# Side-chain replacements in a minibinder against a Vibrio type III chaperone

Target, a Vibrio type III chaperone (possibly a single domain): MVNGFISTLLNDFAKRCQIETLEFDEEGCCRLIIDNEVAITLRTNEEKLTLIGLISGEKPHPDVYFQHMKAALTKDEPYVCWDEDAGYIGFIHIHQTMLTETYFETSIAQFVDWLKLSASPQEQAMQEQTQTIDAAQFATLRV

Starting minibinder, 78 residues: MELRYKIDGDRRILYIDITVSVNIPAEEFAEIEKAVAELVEKYKDDENLRFVLRFYIDGLVPEMEWPSGEDLLRAVRN

Predicted complex (target, then binder):
């Protein structure tokens, strides 16, 4: 179910960026392309906003995965997961109690920066030209 | 931090399950790496045993498989 508070934050964000109104779809997902370069998916439910981005379409070497998870657990960086259908993704959950207009914007900006450093530009271009990250695939990573 | 493990004999996989909270100190993570290495050393000579490391984080279970104990040791000792 789409969260009304988070939907308001998305609409206000779109207004500040001088772009058309952004809305979550019926499954609570919204796909954004930042700087014509990086695609991310926002997903919301009653309690949380989740930011999702593709790192690579190829399965990571287990050592790369381990180092990413080490950073997630010790440095508060995004989590990572390999999914057969979605690819190697990065994601972060933000509980609605943490969200303000500023936190919403800074979290997106920080996630995009992280994704640019972690993802190849070729993989981002392919994602832009292909279907968005399937929200159902990400839902198997969330309860 | 809690570390548990089990062997699925039919699949020939040693599952290493680590329950952690987010934002742990680097020193605590180093203890996890050491504990995993010690466990893997016990079983690394089994050529047909694969190793799966799972992190249990507030209902999420990210996991990754290494095809041998040698591979997992290399990962946790870097």
């Amino acid at each position: 179910m789409v969260n009304g508070f988070i939907s308001t934050l998305l609409n206000d964000f779109a207004k500040r960026c001088q772009i058309e109104t952004l809305e979550f779809d019926e499954e609570g997902c919204c796909r954004l392309i930042i700087d014509n370069e990086v695609a991310i998916t926002l997903r919301t439910n009653e309690e949380k906003l989740t930011l999702i981005g593709l790192i690579s379409g190829e399965k990571p070497h287990p050592d790369v995965y381990f180092q990413h998870m080490k950073a997630a657990l010790t440095k508060d960086e995004p989590y990572v997961c390999w999914d057969e259908d979605a690819g190697y993704i990065g994601f972060i959950h933000i509980h609605q109690t943490m969200l303000t207009e500023t936190y919403f914007e800074t979290s997106i900006a920080q996630f995009v920066d992280w994704l640019k450093l972690s993802a190849s530009p070729q993989e981002q271009a392919m994602q832009e030209q292909t279907q968005t990250i399937d929200a159902a695939q990400f839902a198997t990573l969330r309860v | 931090m809690e570390l548990r493990y089990k062997i699925d004999g039919d699949r020939r996989i040693l599952y290493i399950d680590i329950t952690v909270s987010v934002n742990i100190p680097a020193e605590e993570f180093a203890e996890i790496e050491k504990a995993v290495a010690e466990l893997v050393e016990k079983y690394k000579d089994d050529e047909n045993l694969r190793f799966v490391l799972r992190f249990y984080i507030d209902g999420l279970v990210p996991e990754m498989e290494w095809p041998s104990g040698e591979d997992l040791l290399r990962a946790v000792r870097n």

The site centred on a helical stretch of the target that exposed Y65, F66, M69 and L73, bordered by the charged D63, K70 and D76 and by strand residues Y79, C81 and F91. The starting binder covered it with strands, two helices and a loop. All structures and binding outcomes here were predicted, with no affinity measurements behind them. Each mutant was compared with its parent, the best design up to that point.

## N23->K/E33->D/G59->L/W66->N

This mutant was predicted to be very harmful. In the parent, loop residue N23 made a backbone hydrogen bond to target L73, E33 paired with target K70, and W66 lay against target P62 and F66; G59 had no stable contact. The mutant could not be placed reliably. Losing the large aromatic ring may have mattered, but no replacement was isolated.

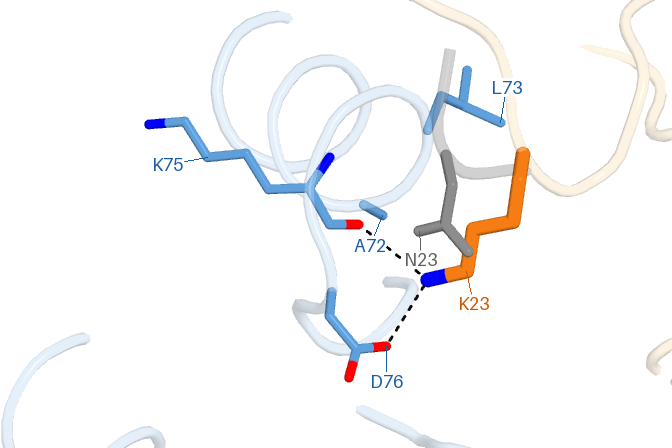
Binder N23->K, with the old side chain gray, the new one orange, and target A72, L73, K75 and D76 blue. Each close-up shows one of several predicted models, with close polar atoms joined by dashes; only those that persist from model to model count as bonds in the text.

## F55->I

Isoleucine here was predicted to be strongly harmful. F55, on strand 3, had rested against target L73, and no dependable binding mode remained without it. Hydrophobicity alone was apparently insufficient, perhaps because a shorter, branched side chain could not fill the ring's space.

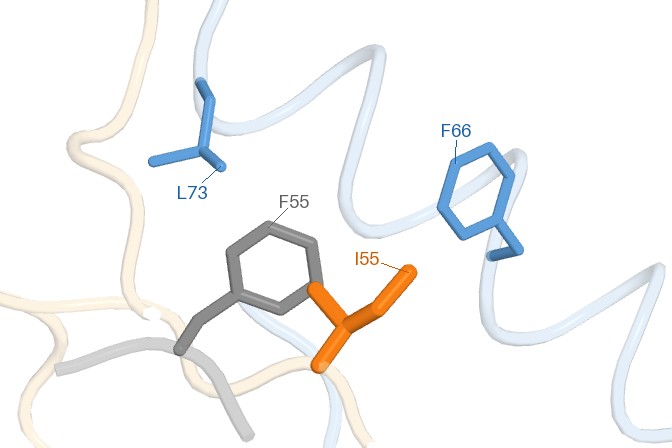
Binder F55->I overlaid on the parent's pose, with target F66 and L73.

## F55->Y/E63->M/M64->W/A75->R

The prediction for this combination was very harmful. Besides the F55 contact, the parent had a hydrogen bond from the E63 backbone to target Y65, and M64 nestled against target P60, P62 and Y65. A75 only grazed the target helix. The mutant's placement was uncertain, possibly because larger side chains crowded the interface.

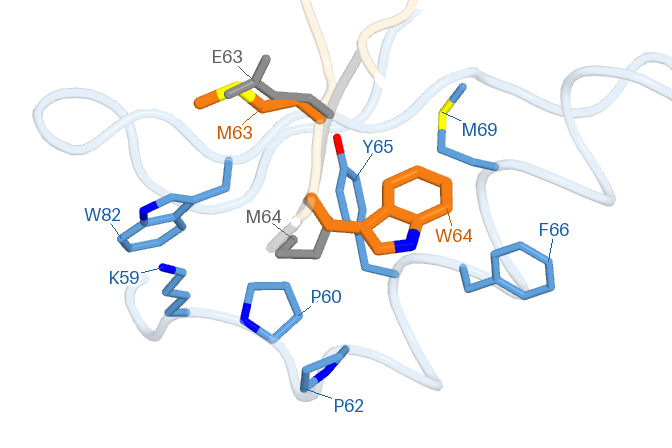
Binder M64->W/E63->M near target P60, P62, Y65 and F66.

## E63->P

Proline in strand 4 was predicted to be severely harmful. The E63 backbone had bonded to target Y65, whereas the mutant gave no credible complex. Proline lacks an amide hydrogen and restricts the backbone, so it may have distorted the strand that also carried M64 and W66.

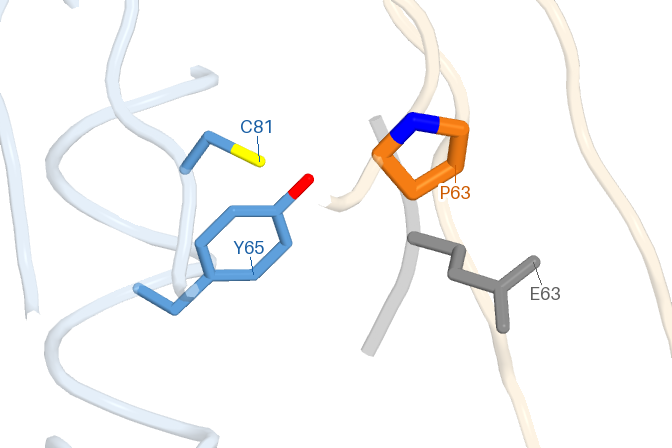
Binder E63->P overlaid on the parent's pose, with target Y65 and C81.

## E33->S/L53->S/I57->M/R74->V

These replacements were also predicted to be very harmful. E33 and L53 had contacted target F66, I57 had met target L73 and Y79, and R74 had brushed target D63. No reliable arrangement emerged. Serine at 53 plausibly removed nonpolar support, although the other changes could have contributed.

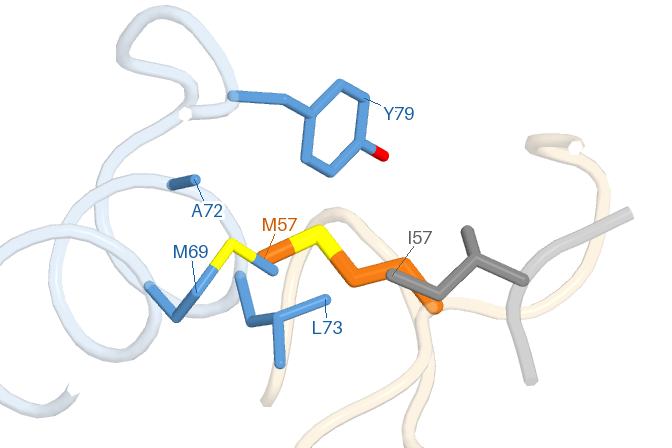
Binder I57->M overlaid on the parent's pose, with target M69, L73 and Y79.

## I24->L/L53->I/I57->M/R74->L

This largely conservative set was predicted to be harmful. I24 had held target L73 through both backbone and side chain, while L53 and I57 covered the same hydrophobic face. The mutant's contacts could not be assigned. Side-chain shape may have mattered, as may the lost charge at 74.

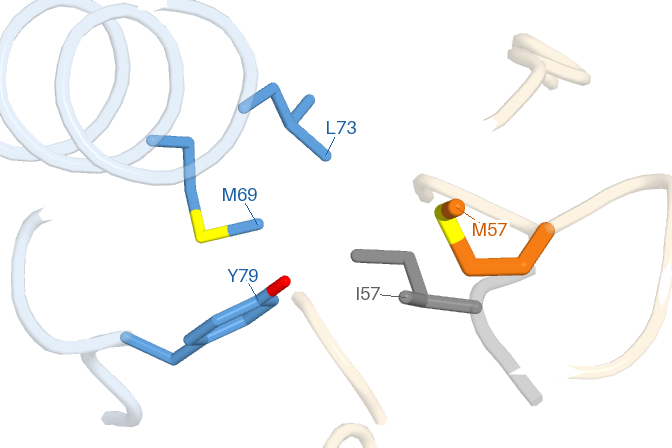
Binder I57->M beside target M69, L73 and Y79.

## V22->E/I24->V/E33->T/E63->H

This mutant was predicted to be harmless, but offered no gain and was not kept. V24 still contacted target L73, E22 had no stable partner, and T33 and H63 only skimmed the surface. The backbone bonds to target L73 and Y65 disappeared, as did the salt bridge to target K70. New contacts elsewhere, including a salt bridge from binder D58 to target K48, may have compensated.

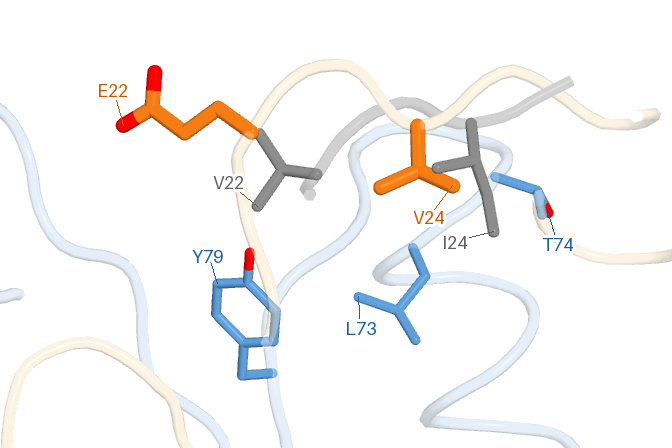
Binder I24->V/V22->E near target L73, T74 and Y79.

## N23->Y/F29->Q/E63->Y/E65->W

Together, these changes were predicted to be highly harmful. F29, on helix 1, had spanned target F66, K70, L73 and T74. N23 and E63 had supplied backbone bonds, and E65 had scarcely reached target P62. With no trustworthy model of the mutant complex, the cause remained unresolved.

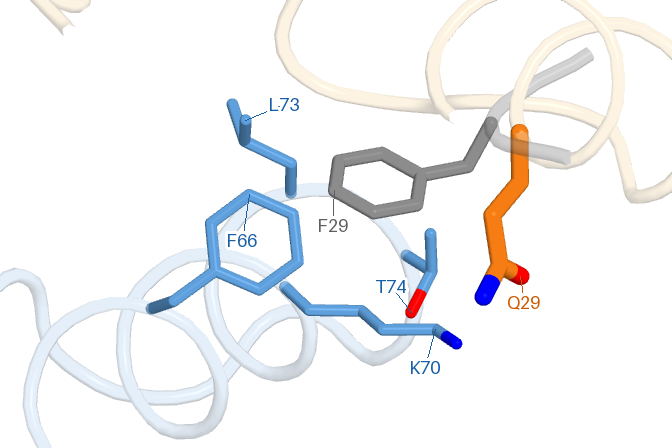
Binder F29->Q overlaid on the parent's pose, with target F66, K70, L73 and T74.

## A75->V

Valine in helix 2 was predicted to be very helpful, and this mutant became the parent. Where alanine had only grazed target D63, F66 and Q67, valine sat against D63 and F66, probably filling a gap with its extra methyl groups. Binder F55 also reached target F66, and L60 gained target Y79 and C81. Meanwhile, N23 loosened from target L73 and D76, and E33 from target F66.

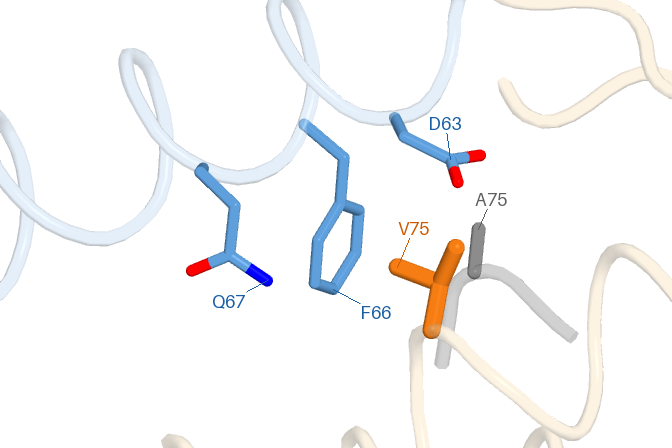
Binder A75->V beside target D63, F66 and Q67.

## S21->A/N23->R/A26->E/P62->A

Added to V75, this set was predicted to be helpful and was carried forward. R23 formed a salt bridge with target D76, which asparagine had only approached, and E26 settled against target T74. A21 stayed peripheral, while A62 kept proline's contact with target Y65 but lost M69. Binder F55 and I57 now reached that methionine, and the V22 backbone bonded to target Y79. Charge pairing was a plausible contributor, though it was not tested alone.

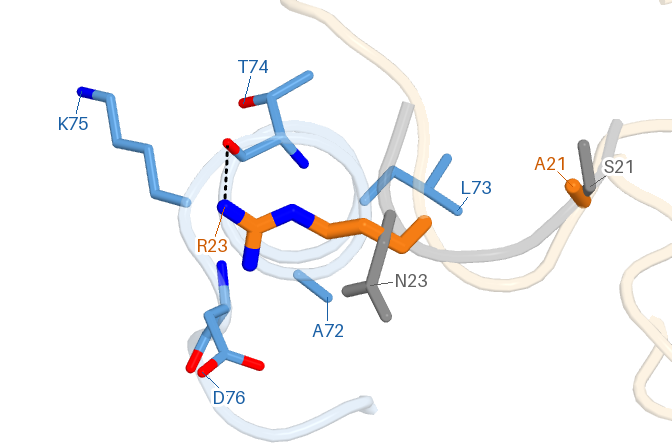
Binder N23->R/S21->A near target L73, T74 and D76.

## F29->K

Lysine was predicted to be very harmful. The F29 ring had covered target F66, K70, L73 and T74, and the mutant found no convincing placement. A positive charge was probably ill suited to a nonpolar patch beside target K70.

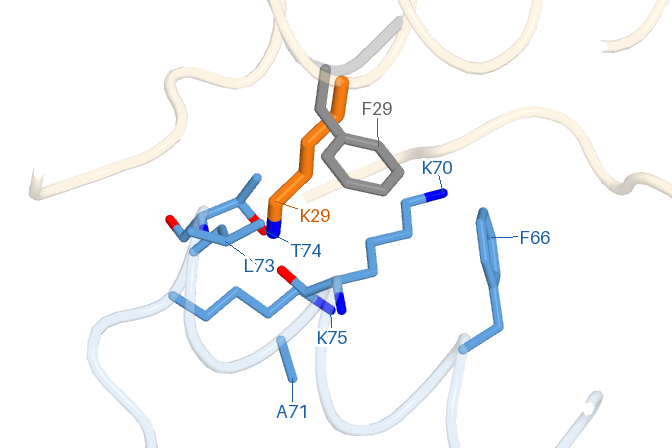
Binder F29->K overlaid on the parent's pose, with target F66, K70, L73 and T74.

## V22->G

Predicted to be harmless, this replacement left the parent in place. Glycine lost the backbone bond to target Y79 and only brushed target L73 and Y79, suggesting that this loop bond contributed little.

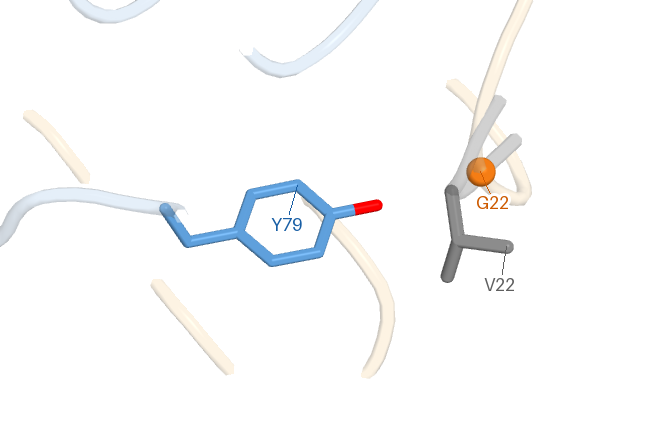
Binder V22->G beside target Y79.

## F29->A

Alanine was predicted to be harmless, though it was not adopted. The ring's broad contacts shrank to a light touch on target T74, so contacts alone did not explain the outcome. The contrast with lysine suggested that introducing a positive charge cost more than removing the ring.

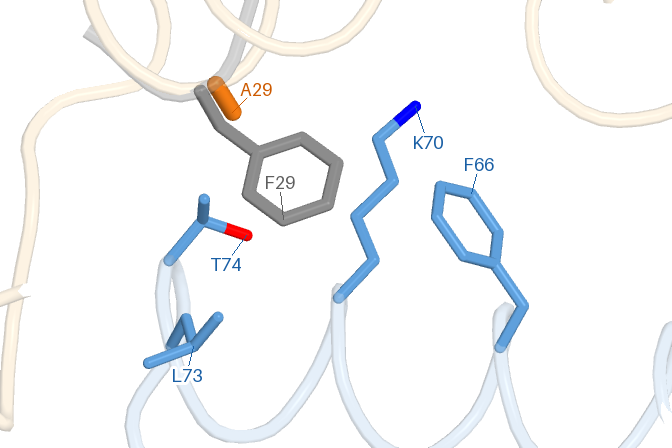
Binder F29->A near target F66, K70, L73 and T74.

## G69->A

The prediction for this helix 2 replacement was neutral, and the parent was retained. Neither residue engaged the target consistently. Binder E26 lost its contact with target T74 at no evident cost.

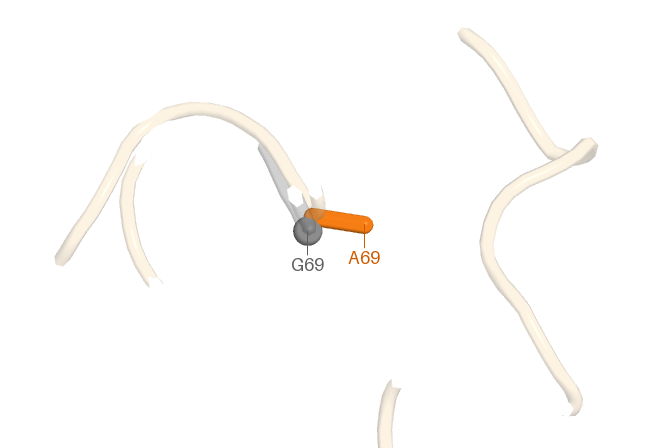
Binder G69->A, with no target residue close enough to draw.

## V36->I

This change was likewise predicted to be harmless and was not kept. Position 36, on helix 1, made no lasting target contact with either side chain, which probably explained its tolerance.

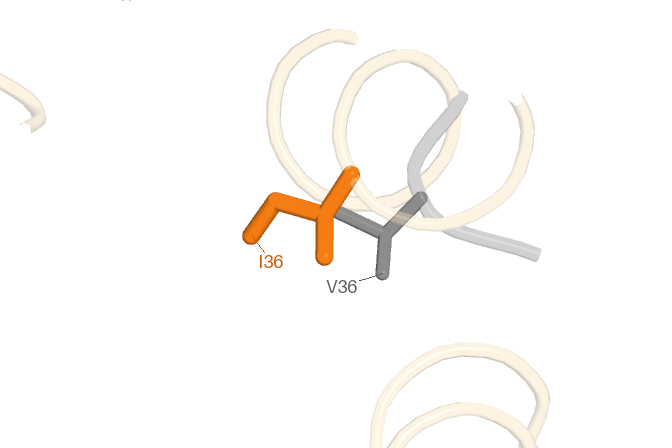
Binder V36->I, with no target residue within drawing range.

## L53->N/F55->Y/E65->V/R74->E

This combination was predicted to be severely harmful. In the parent, L53 met target F66, F55 covered target F66, M69 and L73, and R74 now formed a salt bridge with target D63; E65 was marginal. The mutant lacked a reliable binding mode. Buried polar groups and repulsion from target D63 were both possible causes.

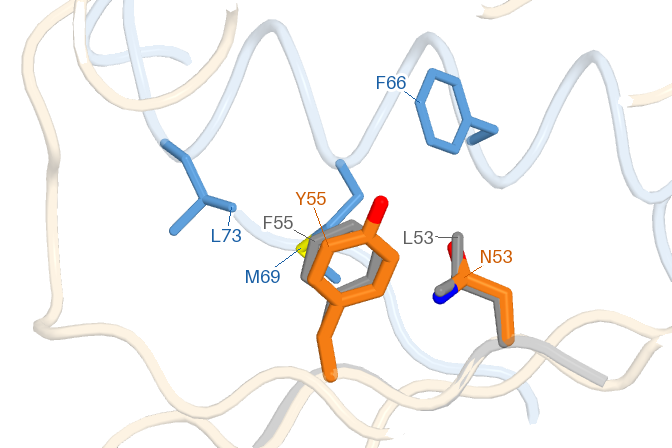
Binder F55->Y/L53->N overlaid on the parent's pose, with target F66, M69 and L73.

## R23->T/I24->T/E63->I/V75->K

A very harmful effect was predicted. R23 had paired with target D76, I24 had held target L73, and V75 had fitted against target D63 and F66, while E63 only skimmed target Y65. The new contacts were indeterminate. Losing the loop's charge pair or forcing lysine into valine's niche may have been responsible.

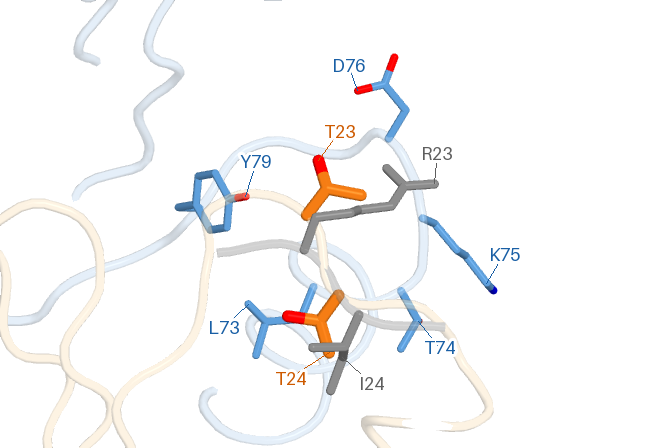
Binder R23->T/I24->T near target L73, D76 and Y79.

## I57->W/W66->R/R74->T/V75->H

These replacements were predicted to be strongly harmful. I57 had contacted target M69, L73 and Y79. W66, R74 and V75 had surrounded target D63, with W66 hydrogen-bonding to it and also covering target P62 and F66. No dependable complex resulted, perhaps because this whole cluster changed at once.

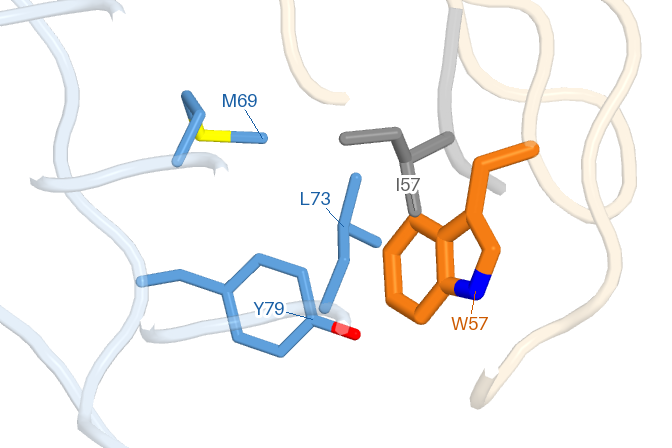
Binder I57->W beside target M69, L73 and Y79.

## R23->Y/F29->Q/E33->Y/I57->W

The mutant was predicted to be very harmful. Its contacts remained plentiful: Y23 met target T74, Q29 hydrogen-bonded to that threonine, and Y33 lay against target F66 and K70. However, the salt bridges to target D76 and K70 were gone, and W57 contacted target Y79 and H93 while abandoning M69 and L73. The new contacts apparently could not offset the losses.

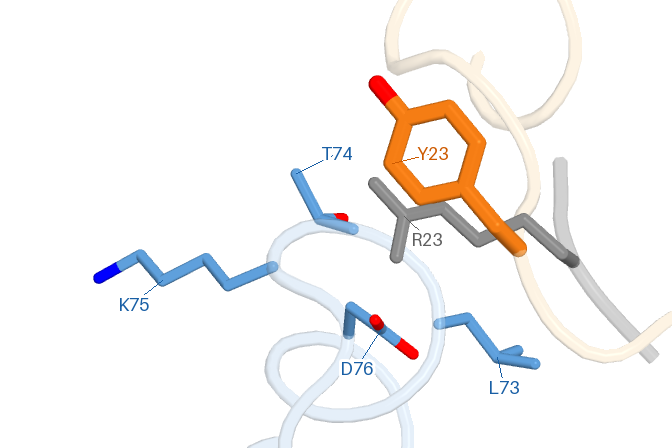
Binder R23->Y near target L73, T74, K75 and D76.

## The resulting design and the target's preferences

The best design carried S21->A/N23->R/A26->E/P62->A/A75->V. It was predicted to be far better than the start, with a confidently modelled interface.

Final sequence: MELRYKIDGDRRILYIDITVAVRIPEEEFAEIEKAVAELVEKYKDDENLRFVLRFYIDGLVAEMEWPSGEDLLRVVRN

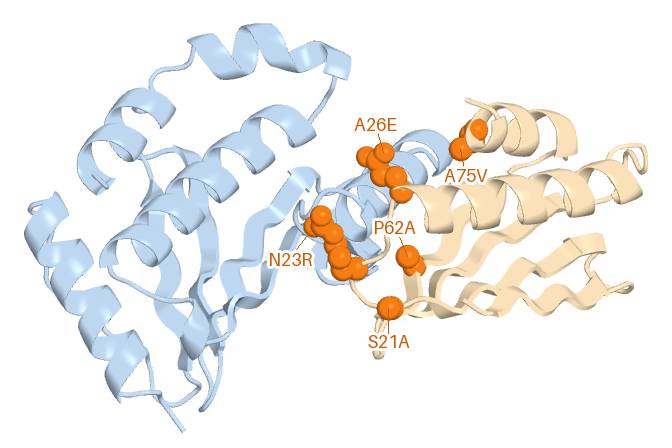
The final complex, with the target pale blue, the binder pale orange, and side chains that differ from the start as orange spheres.

The predictions favored closely fitted nonpolar coverage of target F66, M69 and L73. The clearest evidence supported valine at binder position 75 and phenylalanine at 55. Aliphatic I24, L53 and I57, flexible M64 and aromatic W66 extended that surface, although they were changed only in combinations. At the rim, the favored design paired binder R23 and R74 with target D76 and D63, and binder E33 with target K70.

Binder positions 22, 36 and 69 tolerated the replacements tried, and 29 accepted alanine. The predictions disfavored lysine at 29, isoleucine at 55 and proline at 63. Less directly, they argued against polar or oversized side chains on the hydrophobic face, and against giving up the charge pairs around it.